# A two-helix minibinder for an anti-sigma factor antagonist

The target was an anti-sigma factor antagonist from Calditrichota, possibly a single domain of the full protein. Its binding site was a mostly helical surface of mixed nonpolar and polar character.

Target sequence: MLKIKKSSIDNIGVITLVGKLSGIDCTGTIQEKVKEINSKEKIKNFIVDMAKVKWIDSTGLGELIATLSSVQKQGGNMVLVNIPSPVQSLLKMTNLDQIFDTFNNMDDALAAFNSKKKK

Starting binder, 72 residues: SSFSKEEMKEMMKEFKEARKTVVEAFKNIMKIIKNGGSLSEEEEEELEKLEKKLADALSKQFDILQKLFANQ

Structure prediction before any mutation:
Amino acid sequence: MLKIKKSSIDNIGVITLVGKLSGIDCTGTIQEKVKEINSKEKIKNFIVDMAKVKWIDSTGLGELIATLSSVQKQGGNMVLVNIPSPVQSLLKMTNLDQIFDTFNNMDDALAAFNSKKKK
Amino acid sequence: SSFSKEEMKEMMKEFKEARKTVVEAFKNIMKIIKNGGSLSEEEEEELEKLEKKLADALSKQFDILQKLFANQ
């Protein structure tokens, strides 16, 4: 079962995933949370914190990709942080490491978004 | 109880092709999204086809992984 927590930091949406990102029940769930934050706070950039993800399957990966596509369609960007080693290996094996921008921790992800403000 | 040499070779070929398909489909999705503001009906249809192609390629990869590792 997947729990999704939402928050924001410096106009960046933070989506925290807890549990199993798998099966039909996860379809649309991350997209719904992103849509809530975007509509209520006019936030276009998102960080997905995966530290507590225990398992992921093709449906879960599909949900992450669909969420990334939706964010990009609105002119924003989405990055992944704190990816557990088994999930990181799966991303590499499936070639999805070429699709997602990833960071080791929250601070690095926040810094990447803040580098654009210095322009 | 195990896969033949030819079956393993074909599964690995399909897996490699599916890996390429995922990246190519996503790149094409991004091209459509980045090139236009409002999307035409034709562009929306192409996005749906690409999203299905990507989802099918992911599913194929997981199907092959399950076969290769047996106890998944």
């Amino acid at each position: 079962m997947l729990k999704i927590k939402k928050s924001s930091i410096d106009n960046i949406g933070v989506i925290t995933l807890v549990g199993k990102l798998s099966g039909i029940d996860c379809t649309g769930t991350i997209q719904e949370k992103v849509k809530e934050i975007n509509s209520k706070e006019k936030i276009k950039n998102f960080i997905v914190d995966m530290a507590k993800v225990k398992w992921i399957d093709s449906t879960g990966l599909g949900e992450l990709i669909a969420t990334l596509s939706s964010v990009q369609k609105q002119g924003g960007n989405m990055v992944l942080v704190n990816i557990p080693s088994p999930v990181q290996s799966l991303l590499k094996m499936t070639n999805l490491d070429q699709i997602f921008d990833t960071f080791n921790n929250m601070d690095d992800a926040l810094a990447a978004f803040n580098s654009k403000k210095k322009k | 109880s195990s896969f033949s040499k030819e079956e393993m070779k074909e599964m690995m070929k399909e897996f490699k092709e599916a890996r390429k398909t995922v990246v190519e489909a996503f790149k094409n999705i991004m091209k459509i999204i980045k090139n236009g503001g409002s999307l035409s009906e034709e562009e929306e249809e192409e996005l749906e086809k690409l999203e299905k192609k990507l989802a099918d390629a992911l599913s194929k990869q997981f199907d092959i992984l399950q076969k290769l590792f047996a106890n998944q």

On the target, L61, I65, L68, L90, M93, L96 and I99 supplied the hydrophobic surface. Its polar residues included S58, S69, Q72, K73, T94 and Q98 in helices, and D57 and N95 in loops. In each round, one or more replacements were made in the current lead, the best binder up to that point. All structures and outcomes here were predicted by a model rather than measured, and real binding may differ.

1. V23M replaced a valine in the binder's first helix that lay against target N95 and Q98. The variant ranked higher and became the current lead. Methionine kept target N95 and exchanged Q98 for I99, while binder R19 lost its hydrogen bonds to N95. Reaching a hydrophobic partner with the longer side chain probably outweighed that loss.

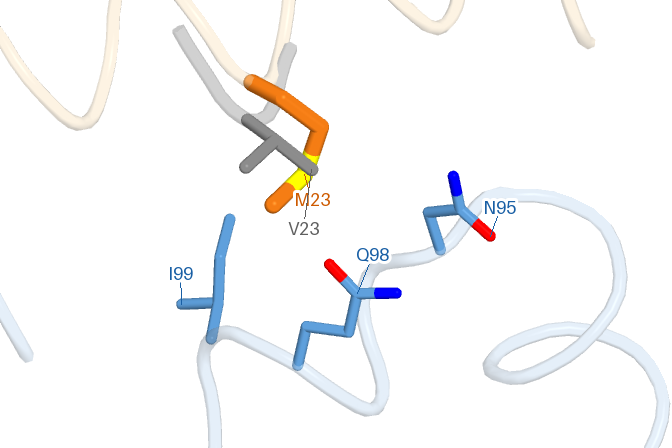
V23M near target N95, Q98 and I99, with the old side chain gray, the new one orange and target residues blue. Dashes in these pictures mark polar contacts in a single prediction; some don't hold up in repeat predictions, and the text doesn't count them.

2. A55Q+F62L altered the second helix, where A55 had no stable target contact and F62 rested on target D57, S58, L61 and L90. The pair was predicted to be advantageous and joined V23M in the current lead. Leucine kept the same partners, Q55 hydrogen-bonded to the backbone of target S58, and binder S59 also bonded to S58, while binder I33 lost target Q72. The added polar bonds or a better fit of the smaller leucine could explain the gain, but neither replacement was tested alone.

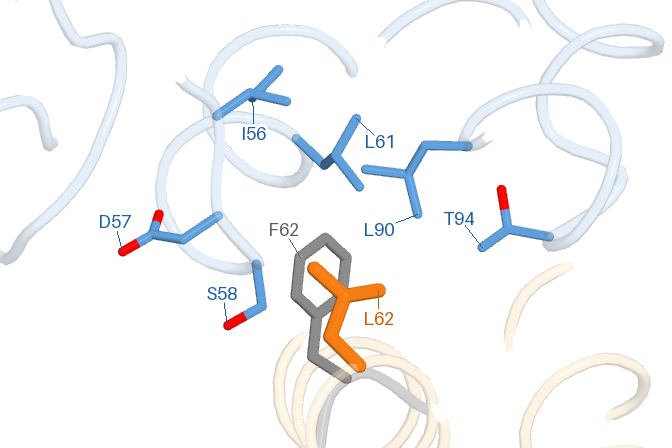
F62L among target I56, D57, S58, L61, L90 and T94.

3. S59A removed the hydroxyl from the binder serine that hydrogen-bonded to target S58. The change was predicted to be neutral and was not kept. Alanine only grazed S58, and the salt bridge from binder E44 to target K73 also disappeared, suggesting that neither polar link contributed much.

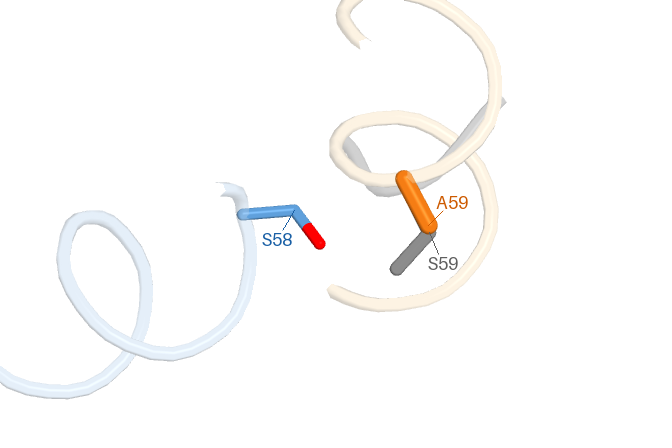
S59A beside target S58.

4. Q55R+L62G replaced the glutamine bonded to the backbone of target S58 and the leucine covering target D57, S58, L61 and L90. This design ranked lower and was set aside. Arginine found no lasting partner, glycine scarcely reached S58, and binder S59 lost its hydrogen bond. Binder I33 and L58 gained contacts with target Q72 and I65, respectively. Lost packing, lost hydrogen bonds and glycine's tendency to loosen a helix may all have contributed.

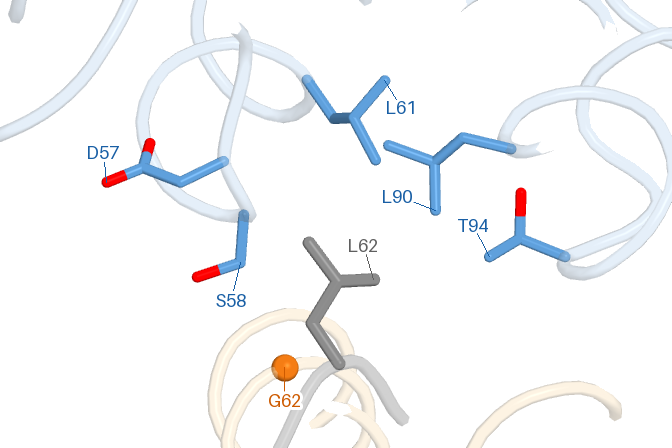
L62G with target D57, S58, L61, L90 and T94.

5. E44D shortened the second-helix glutamate that formed a salt bridge with target K73. The ranking hardly moved, so the current lead stood. Aspartate kept the charge but had no consistent target contact. The bridge again seemed dispensable, as is common for ion pairs that compete with water.

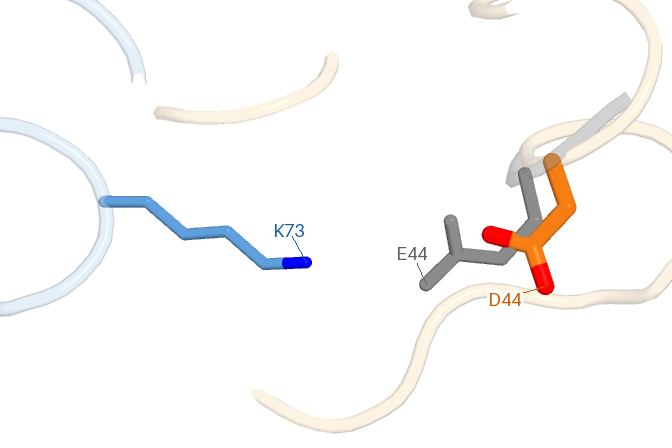
E44D and target K73.

6. Q61M exchanged a second-helix glutamine lying against target T94 for a nonpolar residue of similar length. It was predicted to be tolerated, without earning a place in the current lead. Methionine still touched T94, and binder I33 picked up target Q72. The contact at T94 apparently did not require an amide.

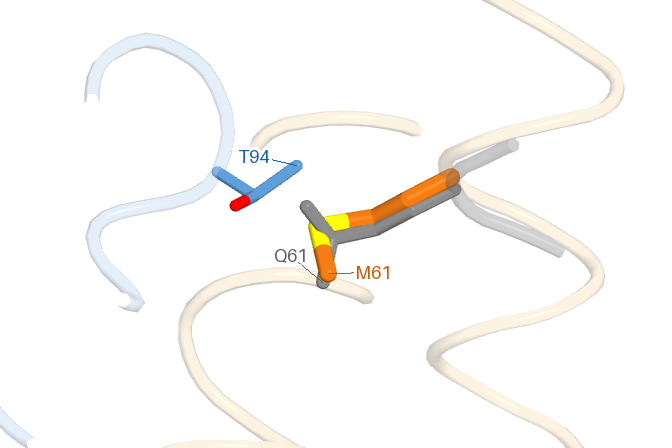
Q61M next to target T94.

7. M30N+L58F changed one residue in each helix, M30 having touched target S69 and L58 target L61. The combination was predicted to be severely damaging and was discarded. Asparagine made no stable contact, whereas phenylalanine spread across target D57, S58, L61, L90, T94 and L96. Binder R19 gained hydrogen bonds to target K92 and N95, but binder M23 lost target I99, and binder F26 lost target I65 and L68. The bulky ring, the polar asparagine or both may have shifted the first helix off its hydrophobic footing, which the added contacts did not offset.

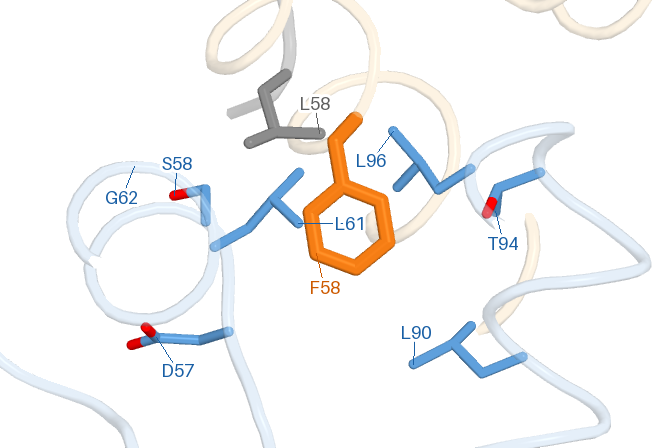
L58F amid target D57, S58, L61, L90, T94 and L96.

8. F26Y+E41K modified a first-helix ring seated on target I65, L68 and I99, and reversed the charge of a second-helix residue with no regular target partner. The predicted effect was neutral, and neither replacement was retained. Tyrosine preserved the packing and added a hydrogen bond to target Q72, while K41 stayed unengaged. The new bond perhaps only repaid the cost of removing water from the hydroxyl.

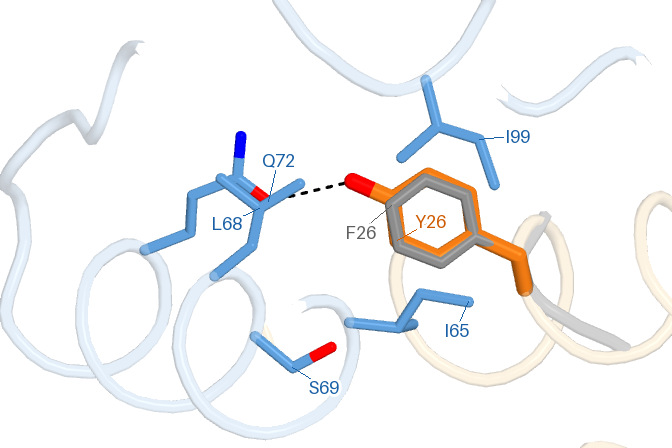
F26Y with target I65, L68, S69, Q72 and I99.

9. E44D+Q61M combined two earlier replacements, at the salt bridge to target K73 and the contact with target T94. The design ranked about level with the current lead, which remained in place. The bridge was lost, M61 stayed on T94, and binder L58 gained target I65. Two individually neutral changes thus showed no sign of cooperating.

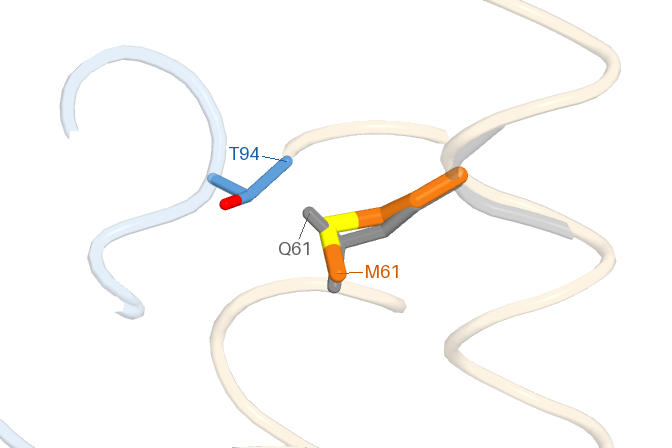
Q61M, from E44D+Q61M, beside target T94.

10. L47M replaced a second-helix leucine that had no persistent contact with the target. Methionine was predicted to be tolerated but was not adopted. It likewise stayed off the target, which probably explains the unchanged standing, although binder E44 lost its bridge to target K73.

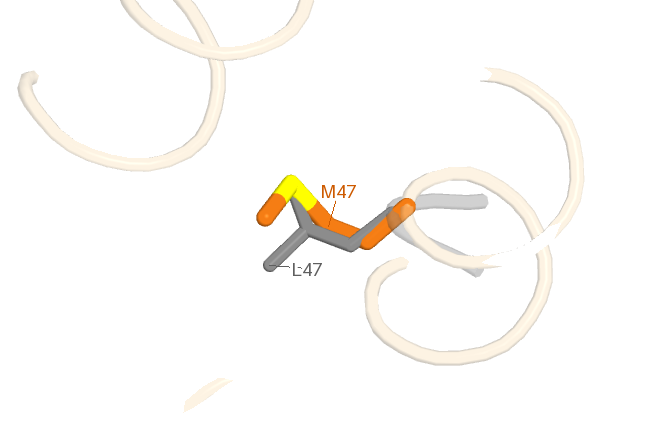
L47M, with no target residue close enough to be drawn.

11. S59A+Q61M involved the serine bonded to target S58 and the glutamine resting on target T94. No appreciable change in rank followed, and the current lead was kept. Alanine only brushed S58, methionine held T94, and binder L58 reached target I65. As the single replacements had suggested, neither polar group appeared essential.

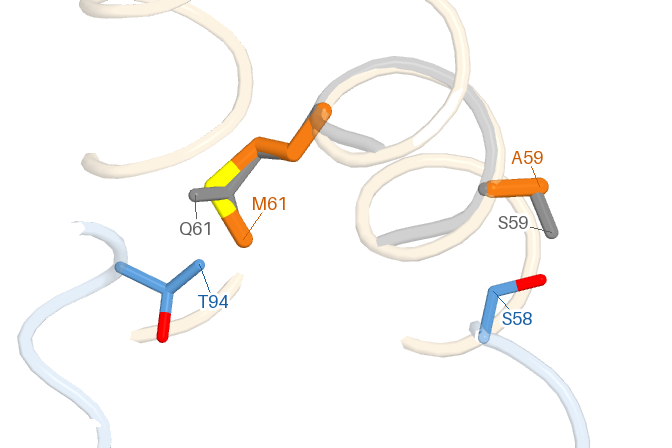
S59A+Q61M near target S58 and T94.

12. L54Y+Q55S enlarged the leucine lying on target I65 and shortened the glutamine bonded to the backbone of target S58. The pair was predicted to be strongly deleterious and was dropped. The binder could not be placed reliably on the target, so no new contacts could be assigned. Crowding by tyrosine and insufficient reach by serine were possible causes, but remained conjecture.

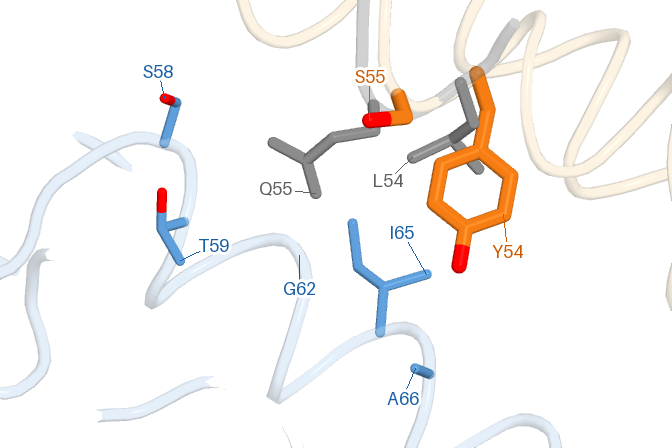
L54Y+Q55S with target S58, T59, G62, I65 and A66.

13. F15L removed a first-helix aromatic ring that, in the current lead, only skimmed target M93. The variant ranked far lower and was rejected. Leucine had no lasting target contact. Binder M23 lost target N95 and binder E44 its salt bridge, while binder L58 gained target I65 and L96. These shifts hardly explained so large a fall; the ring may have supported the packing between the binder's own helices.

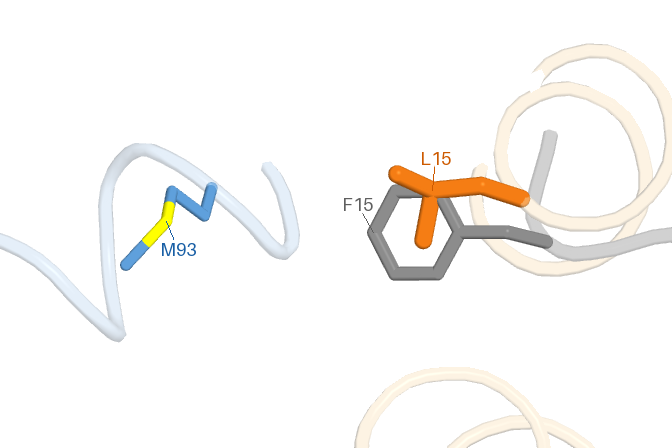
F15L beside target M93.

14. F15V+I33V reduced two first-helix side chains, the ring grazing target M93 and the isoleucine against target S69 and K73. This round was predicted to be highly damaging, leaving the current lead unchanged. V15 made no regular target contact, V33 kept only K73, and binder L58 gained target L96. Given round 13, losing F15 was the likelier cause, though I33V may have added to it.

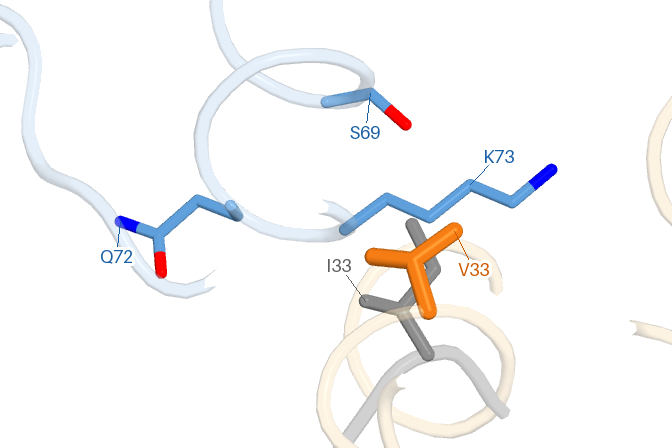
I33V with target S69, Q72 and K73.

15. V22L+F26M replaced a first-helix valine in marginal contact with target L96 and the ring on target I65, L68 and I99. The result ranked lower and was not carried forward. Leucine settled against L96, while methionine held I65 and I99 but lost L68. Since tyrosine had been tolerated at position 26, a broad aromatic face probably suited this patch, although an effect of V22L could not be excluded.

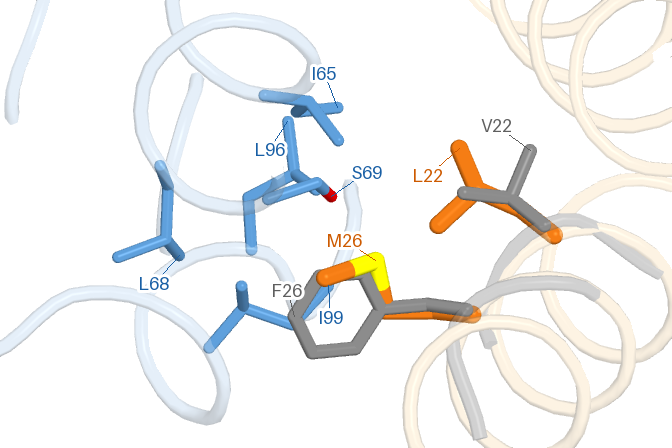
V22L+F26M among target I65, L68, S69, L96 and I99.

16. S59L+L65M changed the serine bonded to target S58 and a second-helix leucine that lightly touched target L90 and T94. Predicted to be deleterious, the pair was not kept. L59 lay against S58 without the hydrogen bond, and M65 met target L90 and M93. Alanine had given up the same bond harmlessly, so leucine's bulk beside a polar residue, or the methionine replacement, was more likely responsible.

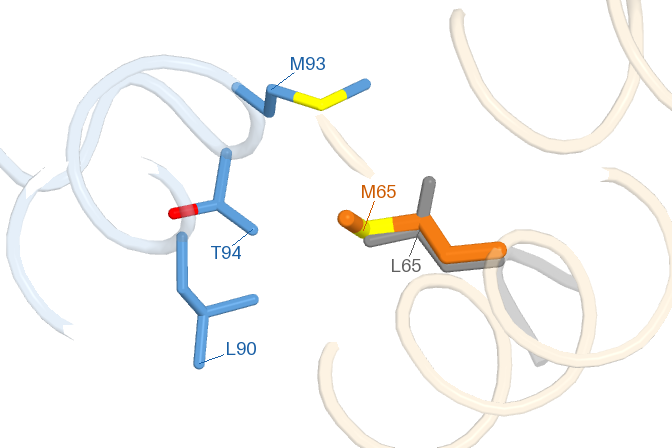
L65M near target L90, M93 and T94.

The best design overall was V23M+A55Q+F62L, from round 2. It ranked far higher than the starting binder, and its interface was predicted with confidence.

Final sequence: SSFSKEEMKEMMKEFKEARKTVMEAFKNIMKIIKNGGSLSEEEEEELEKLEKKLQDALSKQLDILQKLFANQ

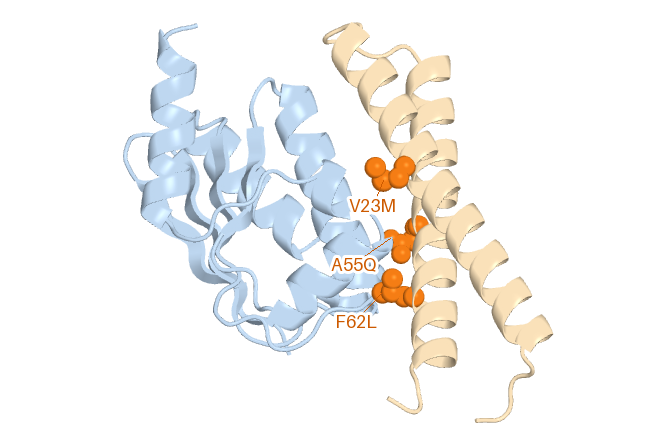
The final complex, with the target pale blue, the binder pale orange and the side chains of V23M+A55Q+F62L as orange spheres.

For this target, the predictions favored well-fitted hydrophobic packing from both binder helices. On the first, they preferred methionine at 23 reaching target I99, an aromatic ring at 26 over target I65, L68 and I99, and phenylalanine at 15 despite its slight contact. Binder R19, M30 and I33 completed that face, though none was varied alone. On the second, they favored leucines at 54, 58 and 62 against target I65, L61 and L90, with glutamine at 55 bonding to the backbone of target S58, all on the evidence of paired replacements.

The salt bridge at binder position 44, the hydroxyl at 59 and the amide at 61 appeared optional, and positions 41 and 47 accepted the changes tried. The predictions disfavored smaller aliphatic residues at 15, along with combinations that put aromatic bulk at 54 or 58, asparagine at 30, methionine at 26, glycine at 62, or leucine at 59 with methionine at 65.